# Nanobody designs against a peptidase M15A C-terminal domain-containing protein

Target, a peptidase M15A C-terminal domain-containing protein from Pseudomonadota: MPLNWSDYPNFSAYEFACKCGQCNGRADMNPEFMAKLQELRNFVGPMRITSGFRCRNHPVEKNKKRPGAHSLGLAADIVPLKARRYDLLTTISDMRFKGIGVAKTFIHIDEGHPYAYRPASWSY

Starting nanobody, numbered sequentially along the chain: EVKLVESGGGLVQPGGSLRLSCAASGSTFRLPLMGWYRQTPGKQRDLVADITYLGLTKYGDSVKGRFTISRDNTKNTVYLQMNSLKPEDTAVYYCYGRTVSGKNYWGQGTQVTVSS

Predicted starting complex, target first:
């Protein structure tokens, strides 16, 4: 079923579109993940989505034997625009997001996938 | 600031039930996490249950299957339904909540006594 983006008033499909150049910008996000992300946005304020859906042709995904969380629409890479990174991280943990990846310039969150241990945190 | 007010404690016989409530007031805070701890004299507070804003729950091992946590986000209120109560459930029960900034807020506590 196509995602109804009006259910997520602070986000649009464009922000989550795959950047592979081959899939016409698919944004096949999981609706339960998007609801949880919308609530995170409600708590911490505006954020930039630096990566959302990644189809199987995406350069990061195409050599994987199994789809990762971004390919299942269960992940996003985000940058807070108002909140401190500390407050973002504590809220992500308190909302029980299953995966937390900390990069220099963004935070990865996900709701897991069948082939990964969760809950987990890591750095890049 | 957030103020947490518990209610519903009391004396009950073993096998009985109680329902605790905790209302958050003061500001228009939305709390990502709310829950209950309990404490017997001379011991640390132990987690009883907590619940995220979207309803994900966690329970202490000794209360799983007997206690149910829920929340009403329109009232900023968390509830604890306690069934099949045992004497070892006797404690002061504290409501808690965590804000976005990571601050913990605690209620004053409500006594639950399970005794014949």
């Amino acid at each position: 079923m196509p995602l109804n983006w009006s259910d997520y008033p602070n986000f649009s499909a464009y922000e989550f579109a795959c950047k592979c150049g081959q899939c016409n910008g698919r944004a096949d996000m999981n609706p339960e993940f998007m609801a949880k992300l919308q609530e995170l946005r409600n708590f911490v304020g505006p954020m930039r989505i630096t990566s959302g859906f990644r189809c199987r042709n995406h350069p990061v995904e195409k050599n994987k034997k199994r789809p990762g969380a971004h390919s299942l629409g269960l992940a996003a890479d985000i940058v807070p625009l108002k909140a401190r990174r500390y407050d973002l991280l504590t809220t992500i943990s308190d909302m029980r997001f299953k995966g937390i990846g900390v990069a220099k310039t963004f935070i990865h969150i996900d709701e897991g996938h069948p082939y990964a241990y969760r809950p987990a945190s890591w750095s890049y | 600031e957030v103020k947490l007010v518990e209610s519903g404690g009391g004396l009950v016989q073993p096998g009985g039930s109680l329902r605790l409530s905790c209302a958050a007031s003061g500001s228009t805070f939305r709390l990502p996490l709310m829950g209950w701890y309990r404490q017997t004299p001379g011991k640390q507070r132990d987690l009883v249950a907590d619940i995220t804003y979207l309803g994900l729950t966690k329970y202490g091992d000794s209360v799983k299957g007997r206690f149910t946590i829920s929340r009403d986000n329109t009232k900023n209120t968390v509830y604890l339904q306690m069934n099949s109560l045992k004497p070892e459930d006797t404690a002061v029960y504290y409501c808690y909540g965590r804000t976005v900034s990571g601050k913990n807020y605690w209620g004053q506590g409500t006594q639950v006594t399970v005794s014949s």

All structures and binding effects described here were computed, and none was measured in a laboratory.

Trial 1. Y53→S shortened a binder CDR2 residue that lay against the target's helical residues E39 and F43. The variant was predicted to behave as a severely compromised binder, so the starting design remained the current lead. No reliable binding pose emerged, suggesting that this sequence could not spare the ring's packing.

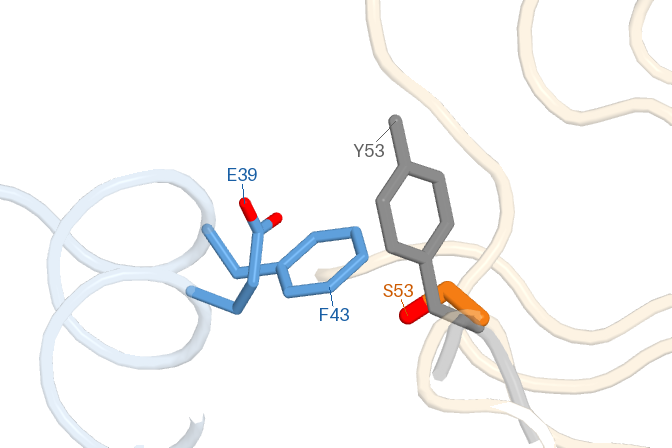
Y53→S overlaid on the earlier pose near target E39 and F43, with the old side chain gray, the new one orange and target residues blue. Dashes in these pictures mark polar contacts in a single prediction; a bond that most other predictions lack is treated as absent in the text.

Trial 2. L31→F enlarged a CDR1 residue that only grazed target F43. The variant's predicted binding outperformed the starting design, and it became the current lead. F31 also just brushed F43, while binder R30 gained a hydrogen bond to the backbone of target N42. The benefit may have been indirect, perhaps through the shape of the loop.

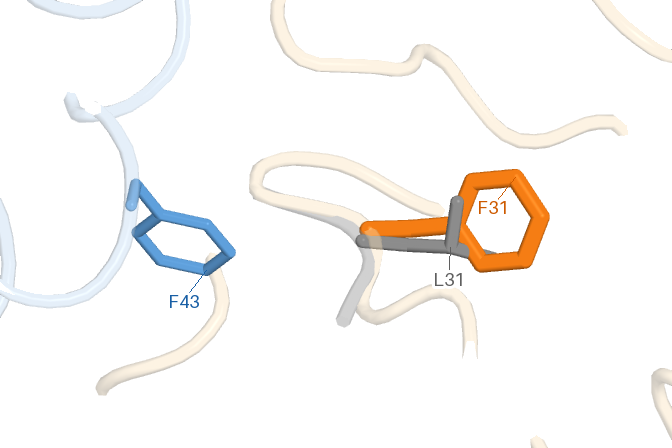
L31→F beside target F43.

Trial 3. P32→F replaced the CDR1 proline that rested on target F43 and T91. With this replacement, modelled affinity fell steeply, and proline was kept. The variant could not be placed with confidence. Proline is compact and restrains the backbone, so phenylalanine may have both loosened the loop and crowded the two target helices.

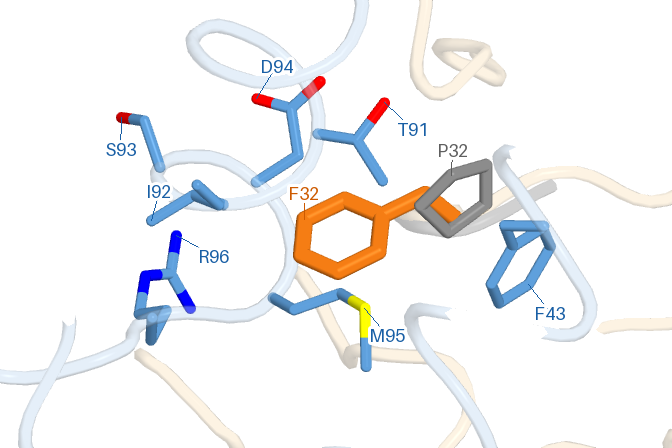
P32→F overlaid on the earlier pose near target F43, T91, D94 and M95.

Trial 4. V100→Y put a large aromatic in place of a CDR3 valine that touched target F43. The variant was predicted to be a much weaker binder than the current lead and was dropped. It had no dependable pose, possibly because tyrosine overfilled a space suited to a small hydrophobic group.

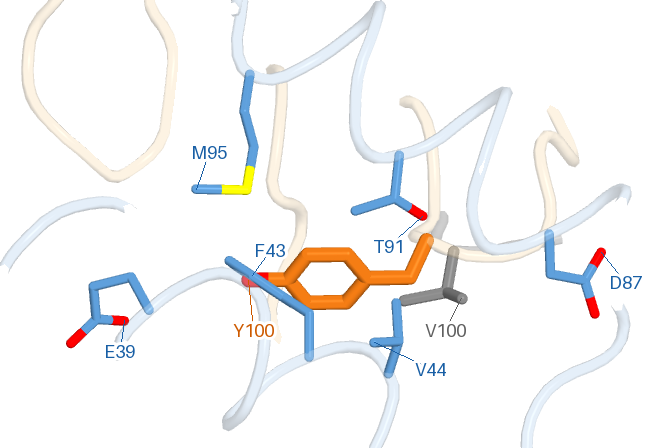
V100→Y overlaid on the earlier pose near target F43, D87 and T91.

Trial 5. R98→K exchanged positive side chains in CDR3, where arginine lay against target D94 and formed a salt bridge with it. When lysine was introduced, computed binding held about steady, and the current lead retained arginine. K98 preserved both interactions, although binder L33 lost its packing against D94. Charge appeared to matter more here than arginine's particular shape.

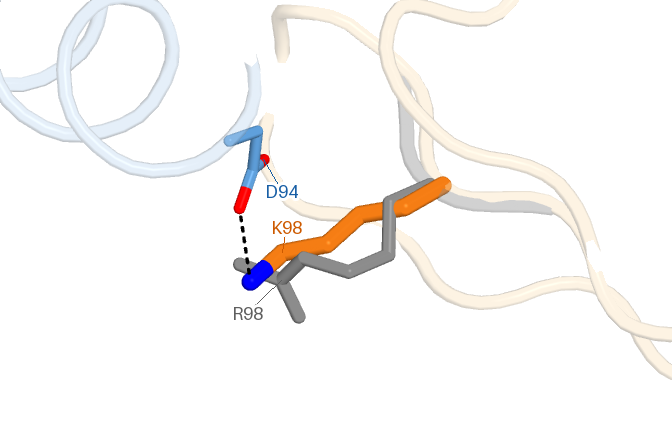
R98→K beside target D94.

Trial 6. L33→Y enlarged the CDR1 leucine that leaned on target D94. The variant behaved in the prediction as a badly compromised binder and was set aside. No convincing complex formed, perhaps because the rigid ring could not fit against that helix.

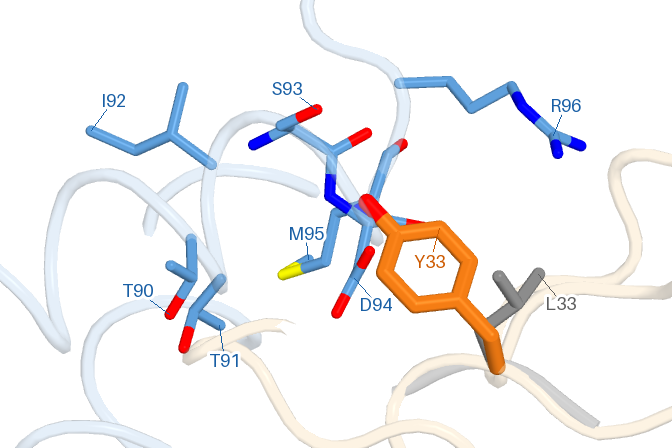
L33→Y overlaid on the earlier pose near target T91, D94 and R96.

Trial 7. Y53→S again removed the ring lying against target E39 and F43, this time in a binder carrying F31. The variant's predicted binding outperformed the current lead, and serine was carried forward. S53 hydrogen-bonded to E39 and still touched F43, although binder R30 lost its bond to the target's N42 backbone. A short hydroxyl side chain plausibly suited the carboxylate. Only position 31 distinguished this variant from that of trial 1, so the benefit of serine depended on its sequence background.

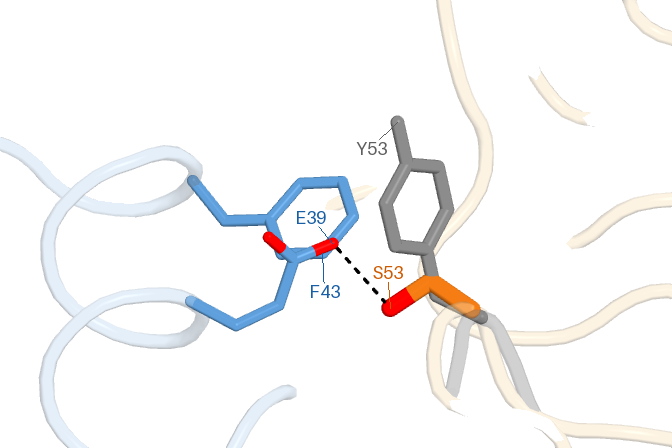
Y53→S beside target E39 and F43.

Trial 8. L54→F replaced a CDR2 leucine that sat against target K36 and E39. With phenylalanine there, expected affinity dropped sharply, and leucine stayed. The ring contacted target A35 and K36 and no longer packed against E39. Leucine's branched shape probably matched this stretch of helix better.

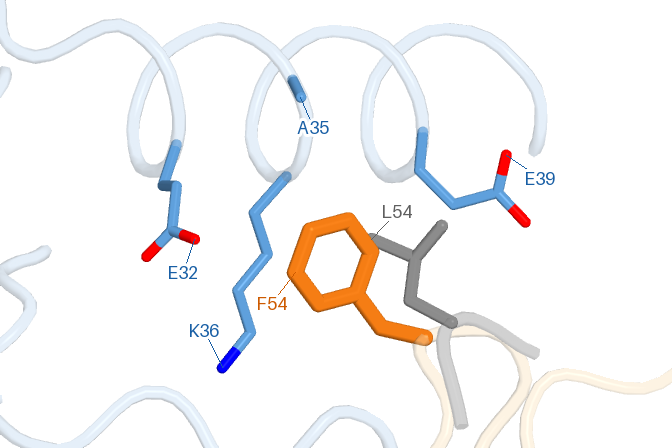
L54→F beside target E32, A35, K36 and E39.

Trial 9. D50→S removed the CDR2 carboxylate that formed a salt bridge with R96 in a target loop. The variant was modelled as a far weaker binder than the current lead and was rejected. Its placement was uncertain, but a short, neutral serine presumably could not replace the charge pairing.

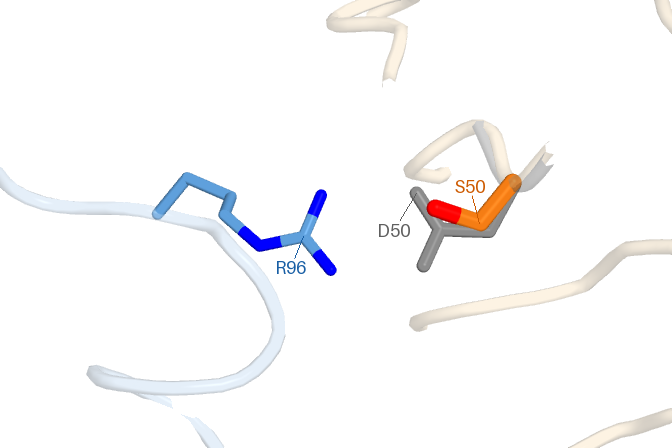
D50→S overlaid on the earlier pose near target R96.

Trial 10. R30→Y replaced the CDR1 arginine that made a salt bridge with target E39 and lay along F43. When tyrosine was introduced, predicted binding declined greatly, so arginine remained. No trustworthy pose was found. Tyrosine can pack against an aromatic ring but carries no positive charge, making the lost salt bridge a likely cause.

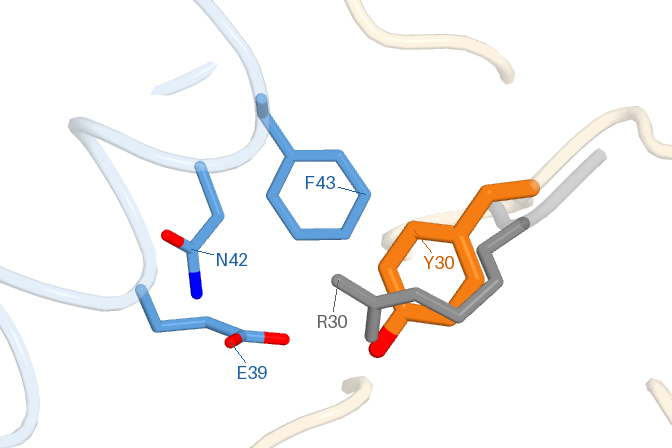
R30→Y overlaid on the earlier pose near target E39, N42 and F43.

Trial 11. S53→R put a long, positive side chain where serine hydrogen-bonded to target E39 and touched F43. The variant was predicted to behave as a heavily compromised binder and was discarded. It gave no reliable pose, despite the nearby negative charge. E39 already paired with binder R30, and a second arginine may have crowded or repelled the first.

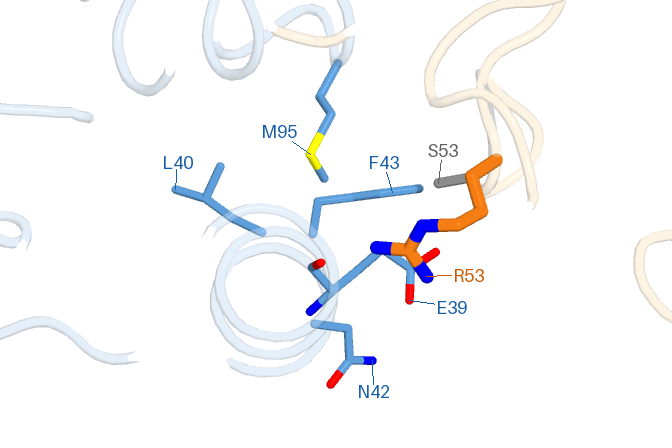
S53→R overlaid on the earlier pose near target E39, N42 and F43.

Trial 12. S53→A removed the hydroxyl through which the same serine bonded to target E39. The variant's computed binding underperformed the current lead, which kept serine. Alanine contacted E39 and F43 without the hydrogen bond, suggesting that serine contributed more than small size alone.

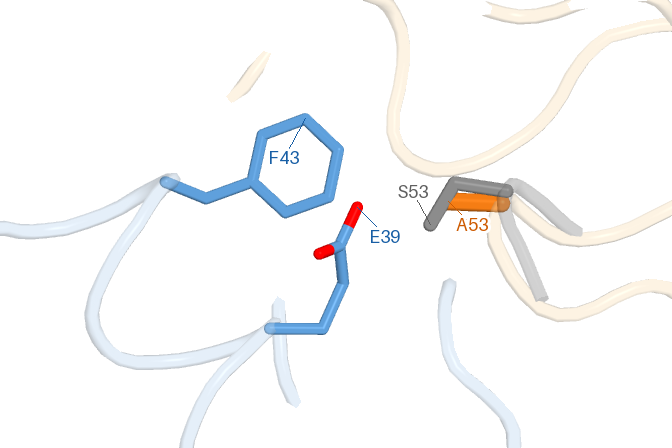
S53→A beside target E39 and F43.

Trial 13. K103→T replaced a CDR3 lysine that had no persistent contact with the target. With this replacement, predicted affinity climbed, and the variant became the current lead. Threonine made no lasting contact either, so the contacts did not explain the gain.

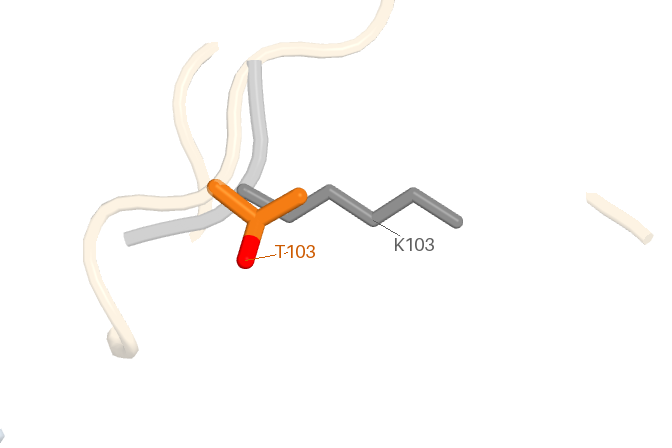
K103→T, with no target residue near enough to draw.

Trial 14. T99→D placed a negative charge at a CDR3 position that only brushed target D94. The variant was essentially no different from the current lead in modelled binding, and threonine was retained. Aspartate grazed target T90 and D94, probably too lightly for its charge to matter much.

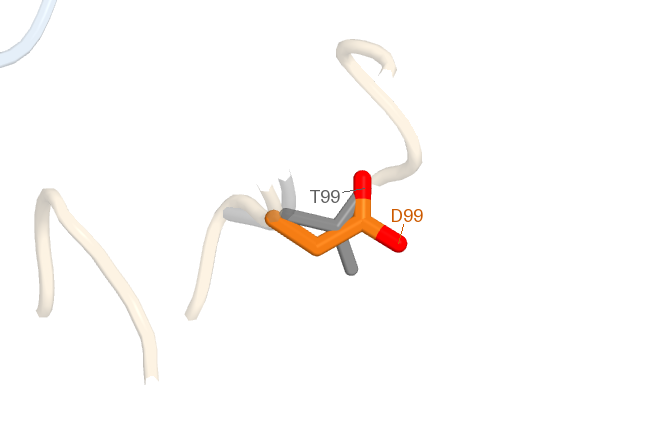
T99→D, with no target residue near enough to draw.

Trial 15. L33→Q substituted a polar amide for the leucine resting against target D94. When it was introduced, predicted binding declined steeply, and leucine was kept. The variant could not be positioned reliably. Together with the tyrosine result, this suggested a need for a moderately sized nonpolar side chain, even beside a charged target residue.

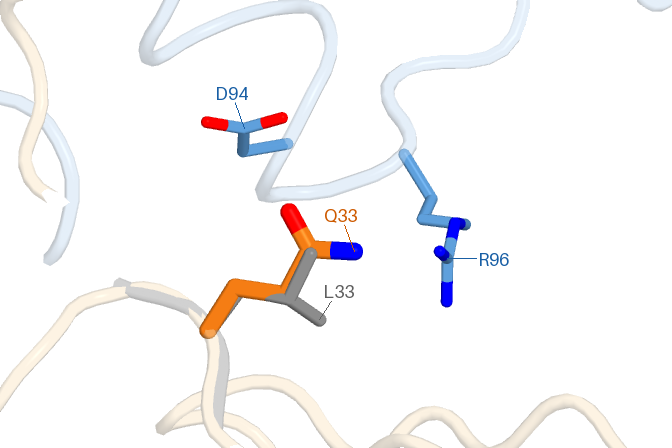
L33→Q overlaid on the earlier pose near target D94 and R96.

Trial 16. F31→L restored the original CDR1 residue where phenylalanine made only glancing contact with target F43. The variant was computed to behave as a severely compromised binder, so phenylalanine stayed. As in trial 1, a binder combining L31 with S53 had no dependable pose. Direct contacts did not explain so large an effect, and F31 may instead have supported the loop conformation.

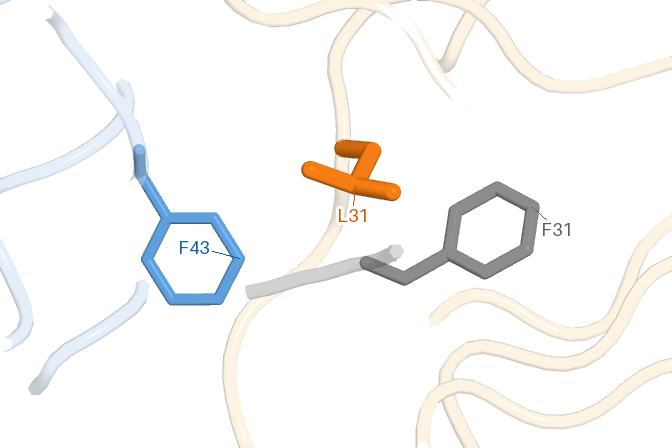
F31→L beside target F43.

The best design carried L31→F, Y53→S and K103→T: EVKLVESGGGLVQPGGSLRLSCAASGSTFRFPLMGWYRQTPGKQRDLVADITSLGLTKYGDSVKGRFTISRDNTKNTVYLQMNSLKPEDTAVYYCYGRTVSGTNYWGQGTQVTVSS

It was predicted to bind far better than the starting nanobody, with moderate confidence in its modelled interface.

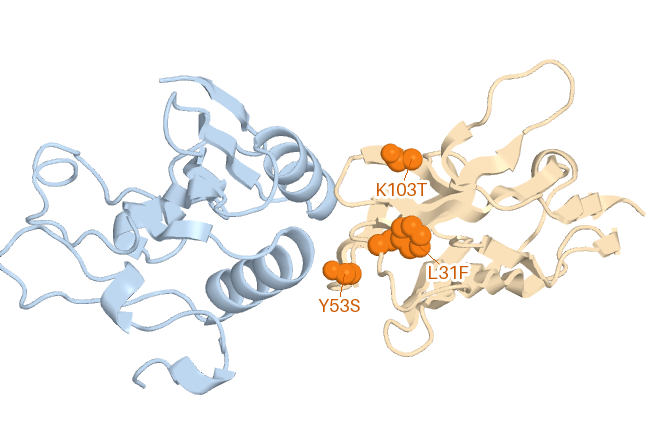
The whole final complex, with the target pale blue, the binder pale orange and side chains that differ from the start as orange spheres.

The predictions favored compact packing around target F43, supported by complementary charges. On the binder, that meant R30 facing target E39, D50 facing target R96, and either arginine or lysine at 98 facing target D94. Binder P32 and V100 covered F43, L33 lay against D94, and L54 met K36 and E39. Position 53 did best as a small hydrogen-bond donor to E39, provided that F31 was present. Away from the contacts, threonine was favored over lysine at 103. Binder T52, against target M95 and R96, and binder K58, touching the like-charged R96, went untested.

The predictions disfavored aromatic replacements at binder positions 30, 32, 33, 54 and 100, glutamine at 33, serine at 50, and arginine or alanine at 53. They also favored keeping F31 and S53 together, however little F31 itself touched the target.